The target is a MmcQ/YjbR family DNA-binding protein from Mycetocola.

Target sequence: MSTLDHAQYAHWDAVACALPGADATYPFGPDARVFRVLGKMFGMISEARSPLWLTLKVDPVRGDLLCRDFPAITPGYHMNKRHWITVVLDESVPPDLIEDLIVEAHERAAAGLTRADRIRLAALAGED

Starting minibinder sequence: MTFEERFLARYSSLYRRFYRAAARFRGREGRRKRRAVREAYRALFELILAGASPEELEAALDEIIEDLSRELGLDPEDRR

In silico complex, binder last:
Amino acid sequence: MSTLDHAQYAHWDAVACALPGADATYPFGPDARVFRVLGKMFGMISEARSPLWLTLKVDPVRGDLLCRDFPAITPGYHMNKRHWITVVLDESVPPDLIEDLIVEAHERAAAGLTRADRIRLAALAGED
Amino acid sequence: MTFEERFLARYSSLYRRFYRAAARFRGREGRRKRRAVREAYRALFELILAGASPEELEAALDEIIEDLSRELGLDPEDRR
Repeated sequence: MSTLDHAQYAHWDAVACALPGADATYPFGPDARVFRVLGKMFGMISEARSPLWLTLKVDPVRGDLLCRDFPAITPGYHMNKRHWITVVLDESVPPDLIEDLIVEAHERAAAGLTRADRIRLAALAGED
Repeated sequence: MTFEERFLARYSSLYRRFYRAAARFRGREGRRKRRAVREAYRALFELILAGASPEELEAALDEIIEDLSRELGLDPEDRR
């Protein structure tokens, strides 16, 4: 990885993994680090790319607007549906926007949890 | 170990620790503390992207450690 890639990786991995109930694994091989909240995927870093790709779960309307407004943001490459975007981490997308998108991805994936898991997640987040 | 490797390892470790410490606070207070952690680290990340010198980065991280430790009730000397 380049120096830029190392800094981007360290930062966004830390942001994603610090969210309540979040973890990261390599279910598809060594080059795809997948972030889940209590088992539900919300994001992924494609480590074999330079610059790195960060793929995130997204509201479809918001995703469409982001893809229009940012050359570095495209629809998620055939992940599942039109509910994913890929962000090229080339410094052209503002960090505060990427931060918001990671938090939003986590929230959207959490909305698909069972009632029991949503209660667990609220306790981990300190929301009760 | 290079400066970059050492700095980024410390950076990531402290971020997770501060963010998790903020999660021990409930409701609106917890949300405010988590936001404070994110905002401090976003500013530091922007310095990294801008090519700040190692001395500037170390000074900025030390200041964040002091500020966030005080905000979250942690011992700033607990860095390993």

The structures and binding effects described here, however plausible, were all computed rather than measured.

## Variant 1: A23M and E46M

With A23M in the binder's first helix and E46M in its second, the design was predicted to bind better. A23 had only grazed target L124, A125 and G126, whereas M23 rested against the target's loop residue P20. M46 made fuller contact with target P95 than the glutamate had. Flexible, nonpolar methionines plausibly suit proline rings, though either edit could have supplied the gain. This variant became the parent sequence.

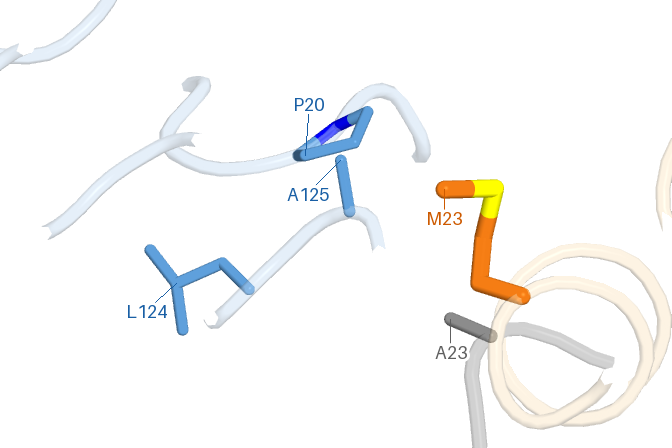
A23M beside target P20, L124 and A125, with the old side chain in gray, the new one in orange and target residues in blue. The close-ups each come from a single predicted structure, whose polar contacts are dashed; the discussion ignores those that don't recur across predictions.

## Variant 2: Y11K, S12I and M23Q

The first-helix edits Y11K, S12I and M23Q were predicted to be severely damaging. In the parent sequence, Y11 lay against target H11 and hydrogen-bonded to it, S12 bonded to the backbone of target A10, and M23 covered target P20. The variant could not be placed reliably on the target, perhaps because it gave up a ring, two hydroxyls and a nonpolar contact at once.

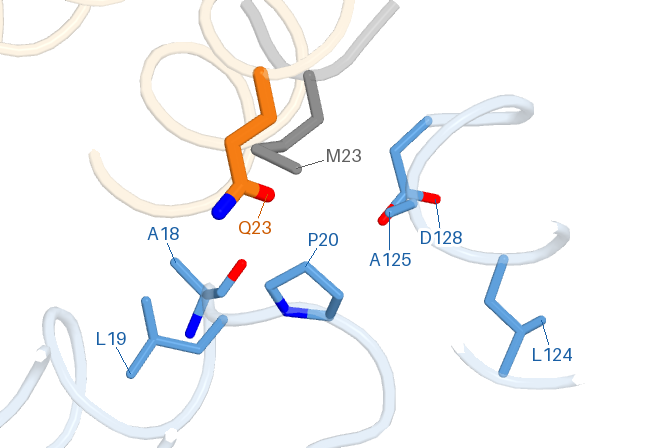
M23Q near target A18, L19, P20 and L124.

## Variant 3: F45Y and M46E

Pairing F45Y with the reversion M46E made the modelled interaction much weaker. On the binder's second helix, F45 had nestled among target Q8, H11 and W12, while its neighbour M46 met target P95. No dependable complex emerged, and this pair alone could not show which edit was responsible.

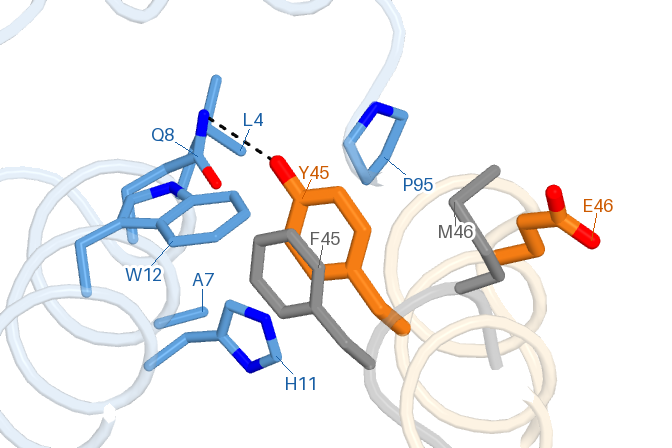
F45Y and M46E with target Q8, H11, W12 and P95.

## Variant 4: F45Y and L49R

The variant carrying F45Y and L49R was predicted to bind far worse. Binder L49, a helical turn beyond F45, had leaned on target E91. An arginine might in principle pair with that glutamate, but there was no trustworthy binding geometry to support the idea. Suspicion fell on the tyrosine shared with the previous variant.

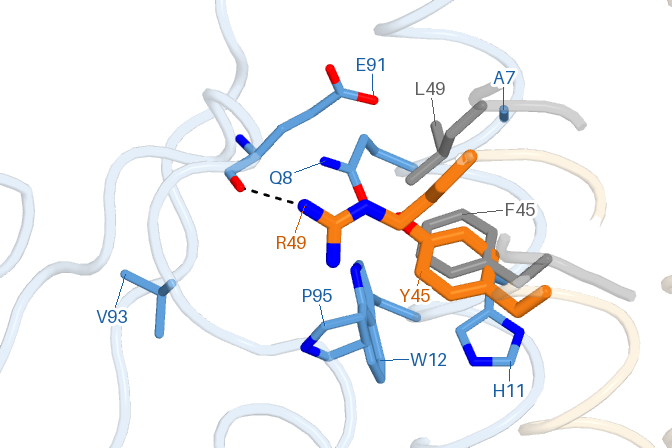
F45Y and L49R with target H11, W12, E91 and P95.

## Variant 5: F45Y

On its own, F45Y was predicted to be highly damaging, and the binder's placement again became uncertain. The edit added only a hydroxyl to the ring that had sat against target Q8, H11 and W12. That site probably lacks either room for the oxygen or a partner to compensate for burying it. This edit was enough to account for the previous two losses, whatever its companions contributed.

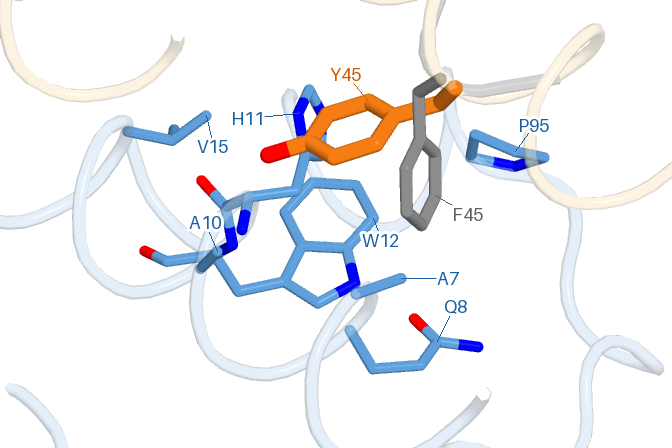
F45Y laid onto the parent sequence's pose, among target A7, Q8, H11 and W12.

## Variant 6: G27Y

The modelled interaction got far weaker with G27Y, in the loop between the binder's first two helices. G27 had made a backbone hydrogen bond to target D128, and the variant had no convincing bound arrangement. Glycine allows backbone angles that other residues resist, so a bulky tyrosine may have distorted the turn or crowded the target's C-terminal tail.

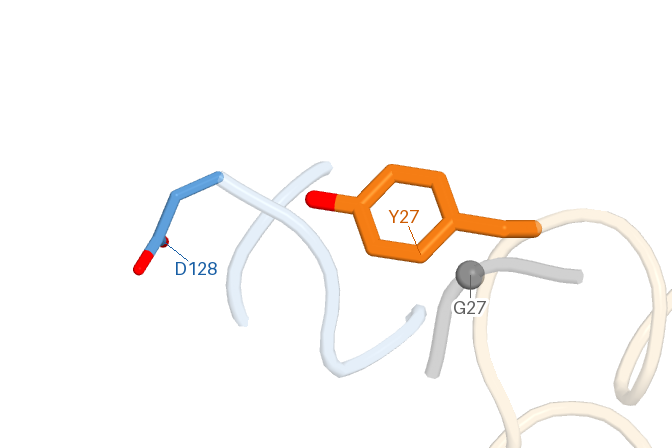
G27Y next to target D128.

## Variant 7: Y41N and R42F

Much worse binding was predicted for the adjacent second-helix edits Y41N and R42F. Y41 had only brushed target H11, but R42 had stretched across target P95, D96 and E99, forming a salt bridge with E99. Phenylalanine cannot complement that acidic patch, which makes it a likely culprit. With no reliable model of the complex, however, a cost from asparagine, a poor helix former, remained possible too.

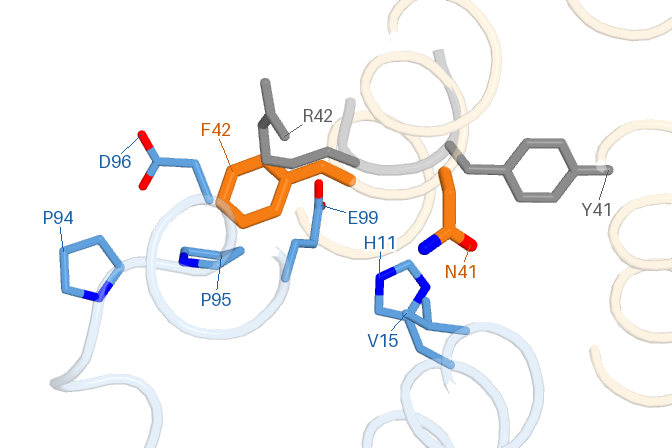
R42F and Y41N superimposed on the parent sequence's pose, near target H11, P95, D96 and E99.

## Variant 8: Y15R and Y41F

Together, Y15R and Y41F greatly weakened the modelled interaction. Binder Y15 had covered target A14, V15 and A18, a patch of small nonpolar side chains well suited to an aromatic ring. Putting a charge there seems more disruptive than removing the hydroxyl of Y41, which scarcely reached target H11. That remained an inference, since the variant's position on the target was unresolved.

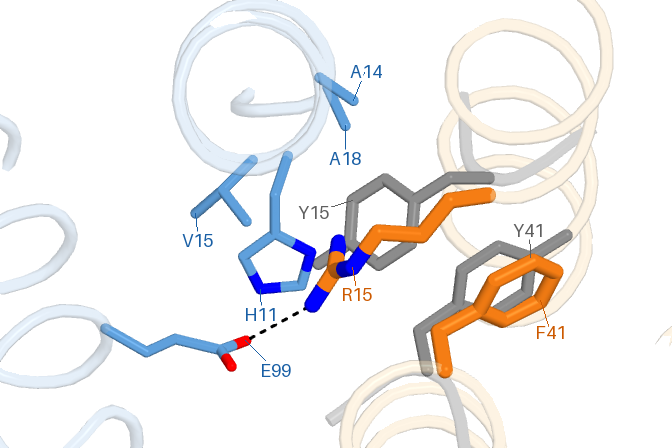
Y15R and Y41F with target H11, A14, V15 and A18.

## Variant 9: R16I

R16I, in the first helix, was predicted to be strongly advantageous. The arginine had rested on target A18, while isoleucine reached both A14 and A18. Binder E4 also gained a hydrogen bond to target H6. A compact hydrophobic side chain probably matched these alanines better than a long charged one, extending the nonpolar surface beside binder Y15. The edit was carried into the parent sequence.

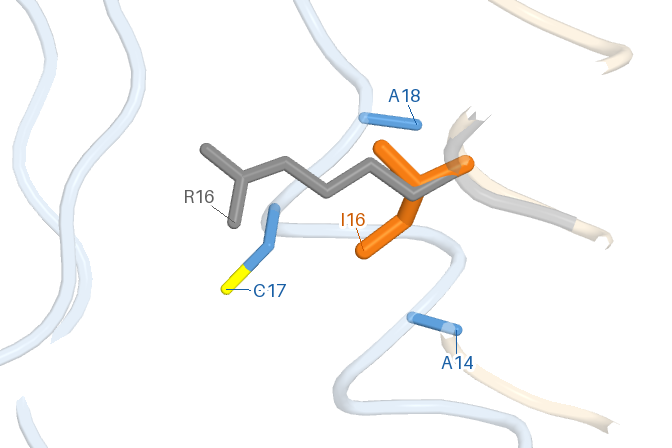
R16I facing target A14, C17 and A18.

## Variant 10: R20N

One turn further along, R20N was predicted to bind much worse. R20 had hydrogen-bonded to the backbone of target C17, whereas asparagine, apparently too short for that bond, merely skimmed target A18. Binder I16 lost its contact with A18 as well. Binder R26 picked up a contact with target G126 and a salt bridge to D128, but these evidently did not compensate.

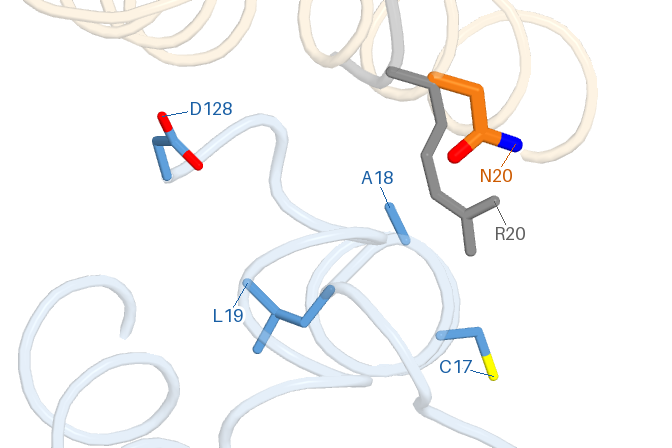
R20N near target C17, A18, L19 and D128.

## Variant 11: R20I, R42L and F45N

Combining R20I, R42L and F45N left the modelled interaction far weaker, with no credible bound structure. The aliphatic replacements could reproduce neither R20's bond to the target C17 backbone nor R42's salt bridge with target E99. A small, polar asparagine was also an unlikely substitute for F45 against target A7, Q8, H11 and W12. Any of the three could have contributed.

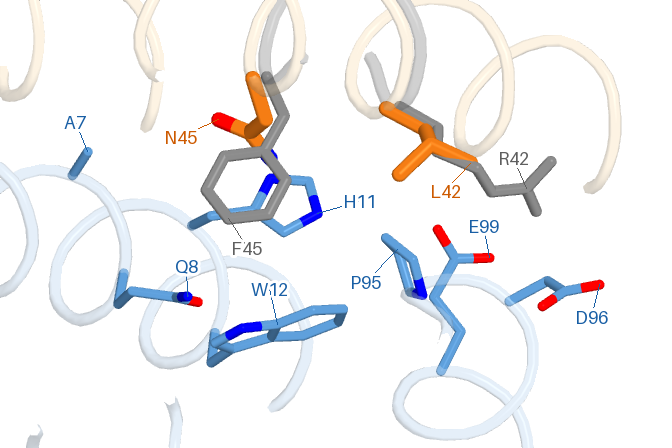
F45N and R42L laid onto the parent sequence's pose, with target H11, W12, P95 and E99.

## Variant 12: F3W

Near the binder's N-terminus, F3W was predicted to be tolerated, with binding essentially unchanged. Neither ring touched the target consistently, which probably explains the indifference, although binder E4 stopped packing against target H6. The parent sequence kept F3.

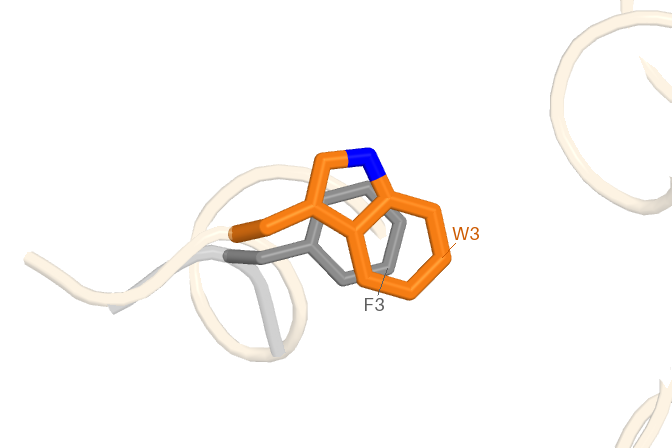
F3W, with no target residue close enough to be drawn.

## Variant 13: L8V

The first-helix edit L8V was predicted to be very damaging. Leucine had spanned target H6, A7 and A10, but valine reached only A10, and binder E4 lost both its hydrogen bond and its packing with H6. Hydrophobicity alone seems insufficient here: the side chain apparently needs the length to lie across a turn of the target helix.

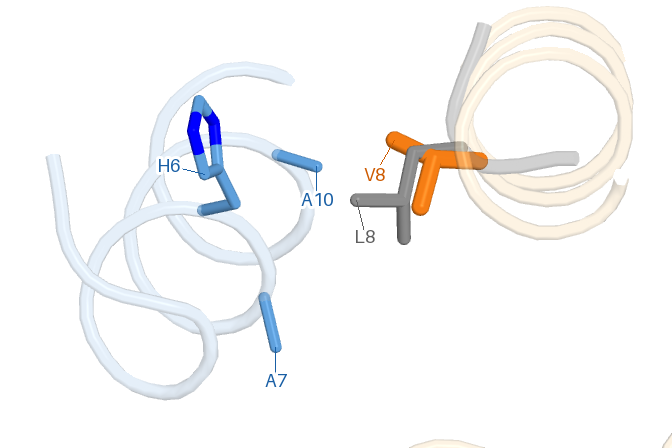
L8V opposite target H6, A7 and A10.

## Variant 14: L8F and R42H

With L8F and R42H, the modelled interaction got weaker. F8 retained leucine's contacts with target H6, A7 and A10. H42 still met target P95 and hydrogen-bonded to D96, but the salt bridge to E99 was gone. Elsewhere, binder E4 traded packing against target H6 for a hydrogen bond to T3, binder Y11 gained contact with target A10, and binder Y19 left target L19. The missing charge pair is a plausible cause, though the edits were not separated.

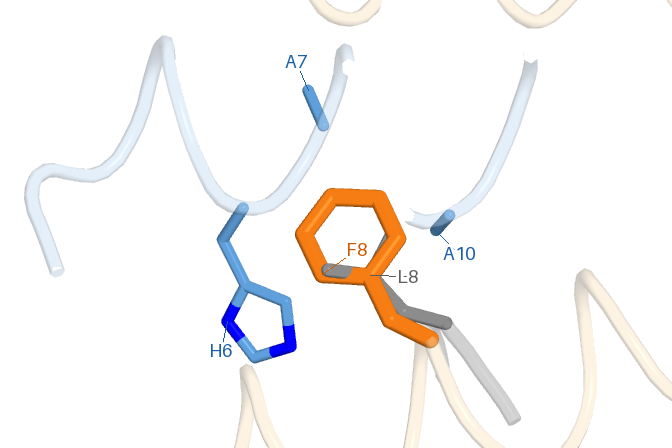
L8F beside target H6, A7 and A10.

## Variant 15: L8V and F45W

Predicted binding was far worse for L8V with F45W, and the complex was poorly defined. Valine alone had already forfeited the contacts with target H6 and A7. Tryptophan may additionally have overfilled the phenylalanine's site at target A7, Q8, H11 and W12, but its own effect could not be judged.

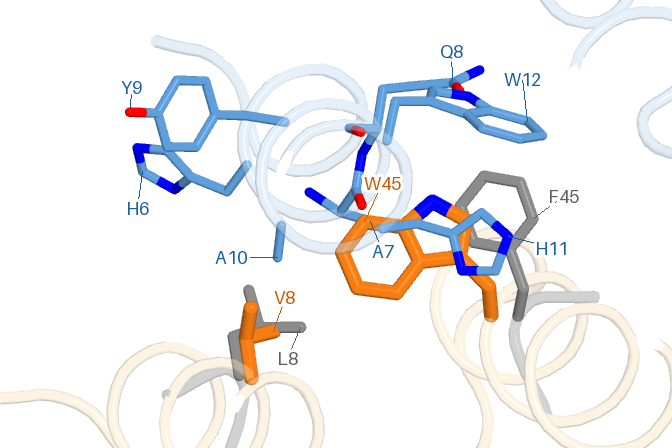
F45W and L8V superimposed on the parent sequence's pose, along target H6 through W12.

## Variant 16: F3W, Y41F and M46E

The combination of F3W, Y41F and M46E was predicted to be advantageous and became the parent sequence. The contacts did not explain the gain. W3 had no persistent target partner, while F41 only grazed target H11 and E46 only grazed target P95, just as Y41 and M46 had by this stage. Binder E4 even lost its interactions with target H6.

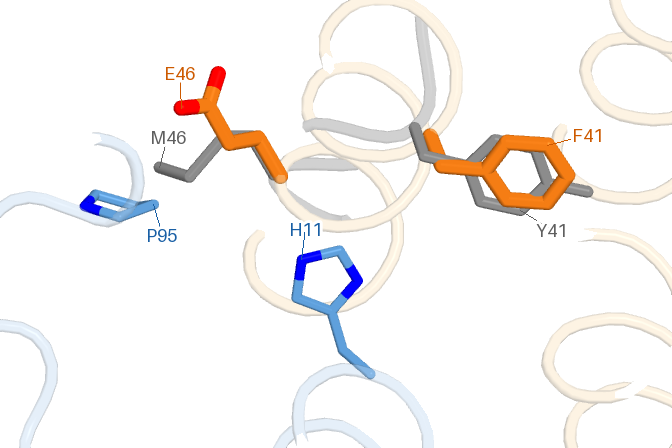
Y41F and M46E near target H11 and P95.

## Variant 17: L8E, R38K and L49Y

Introducing L8E, R38K and L49Y sharply weakened the modelled interaction. L8 had covered target H6, A7 and A10, R38 had formed a salt bridge with target E99, and L49 had rested on target E91. A carboxylate against alanines looks the most costly change, but the shorter lysine or bulkier tyrosine could also have mattered. The structure was too uncertain to decide among them.

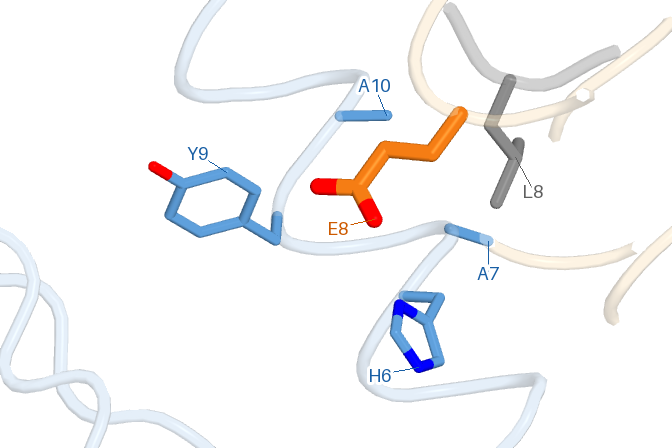
L8E with target H6, A7, Y9 and A10.

## The best design and what the target wants

Variant 16 was the best overall and was predicted, with a confidently modelled interface, to bind far better than the start. It carried F3W, R16I, A23M and Y41F, with position 46 back at glutamate.

Final sequence: MTWEERFLARYSSLYIRFYRAAMRFRGREGRRKRRAVREAFRALFELILAGASPEELEAALDEIIEDLSRELGLDPEDRR

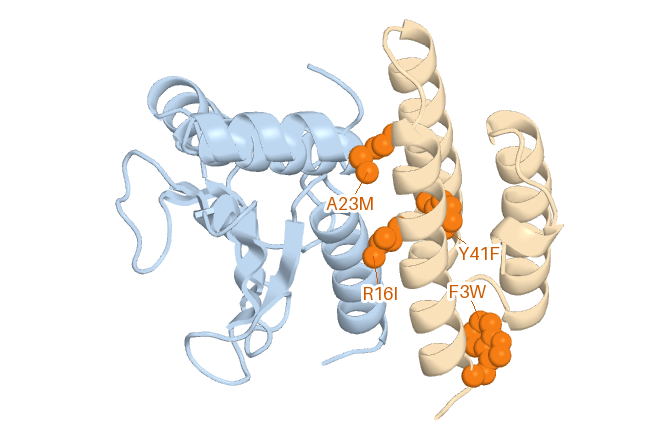
The whole final complex, with the target in pale blue, the binder in pale orange and side chains that differ from the start as orange spheres.

The predictions favor a first binder helix that lays nonpolar side chains along the target's alanine-rich helix: at least leucine's reach at position 8, aromatic rings at 15 and 19, and isoleucine rather than arginine at 16, the clearest single gain. Binder M23 extends this surface to target P20. Hydrogen bonds border it, from binder Y11 to target H11 and from binder S12 and the long R20 to the target backbone, and glycine is preferred to tyrosine at loop position 27.

On the second helix, they favor phenylalanine at 45 against target A7, Q8, H11 and W12, with leucine nearby at 49 and arginines at 38 and 42 facing target E99. Support for positions 11, 12, 15, 23, 38, 42 and 49 comes from contacts and combined edits, and for 19 from contacts alone. The models argue most directly against adding a hydroxyl at 45, shortening 8 or 20, or adding bulk at 27, and more tentatively against putting charge on the target's alanines or removing it opposite the acidic patch.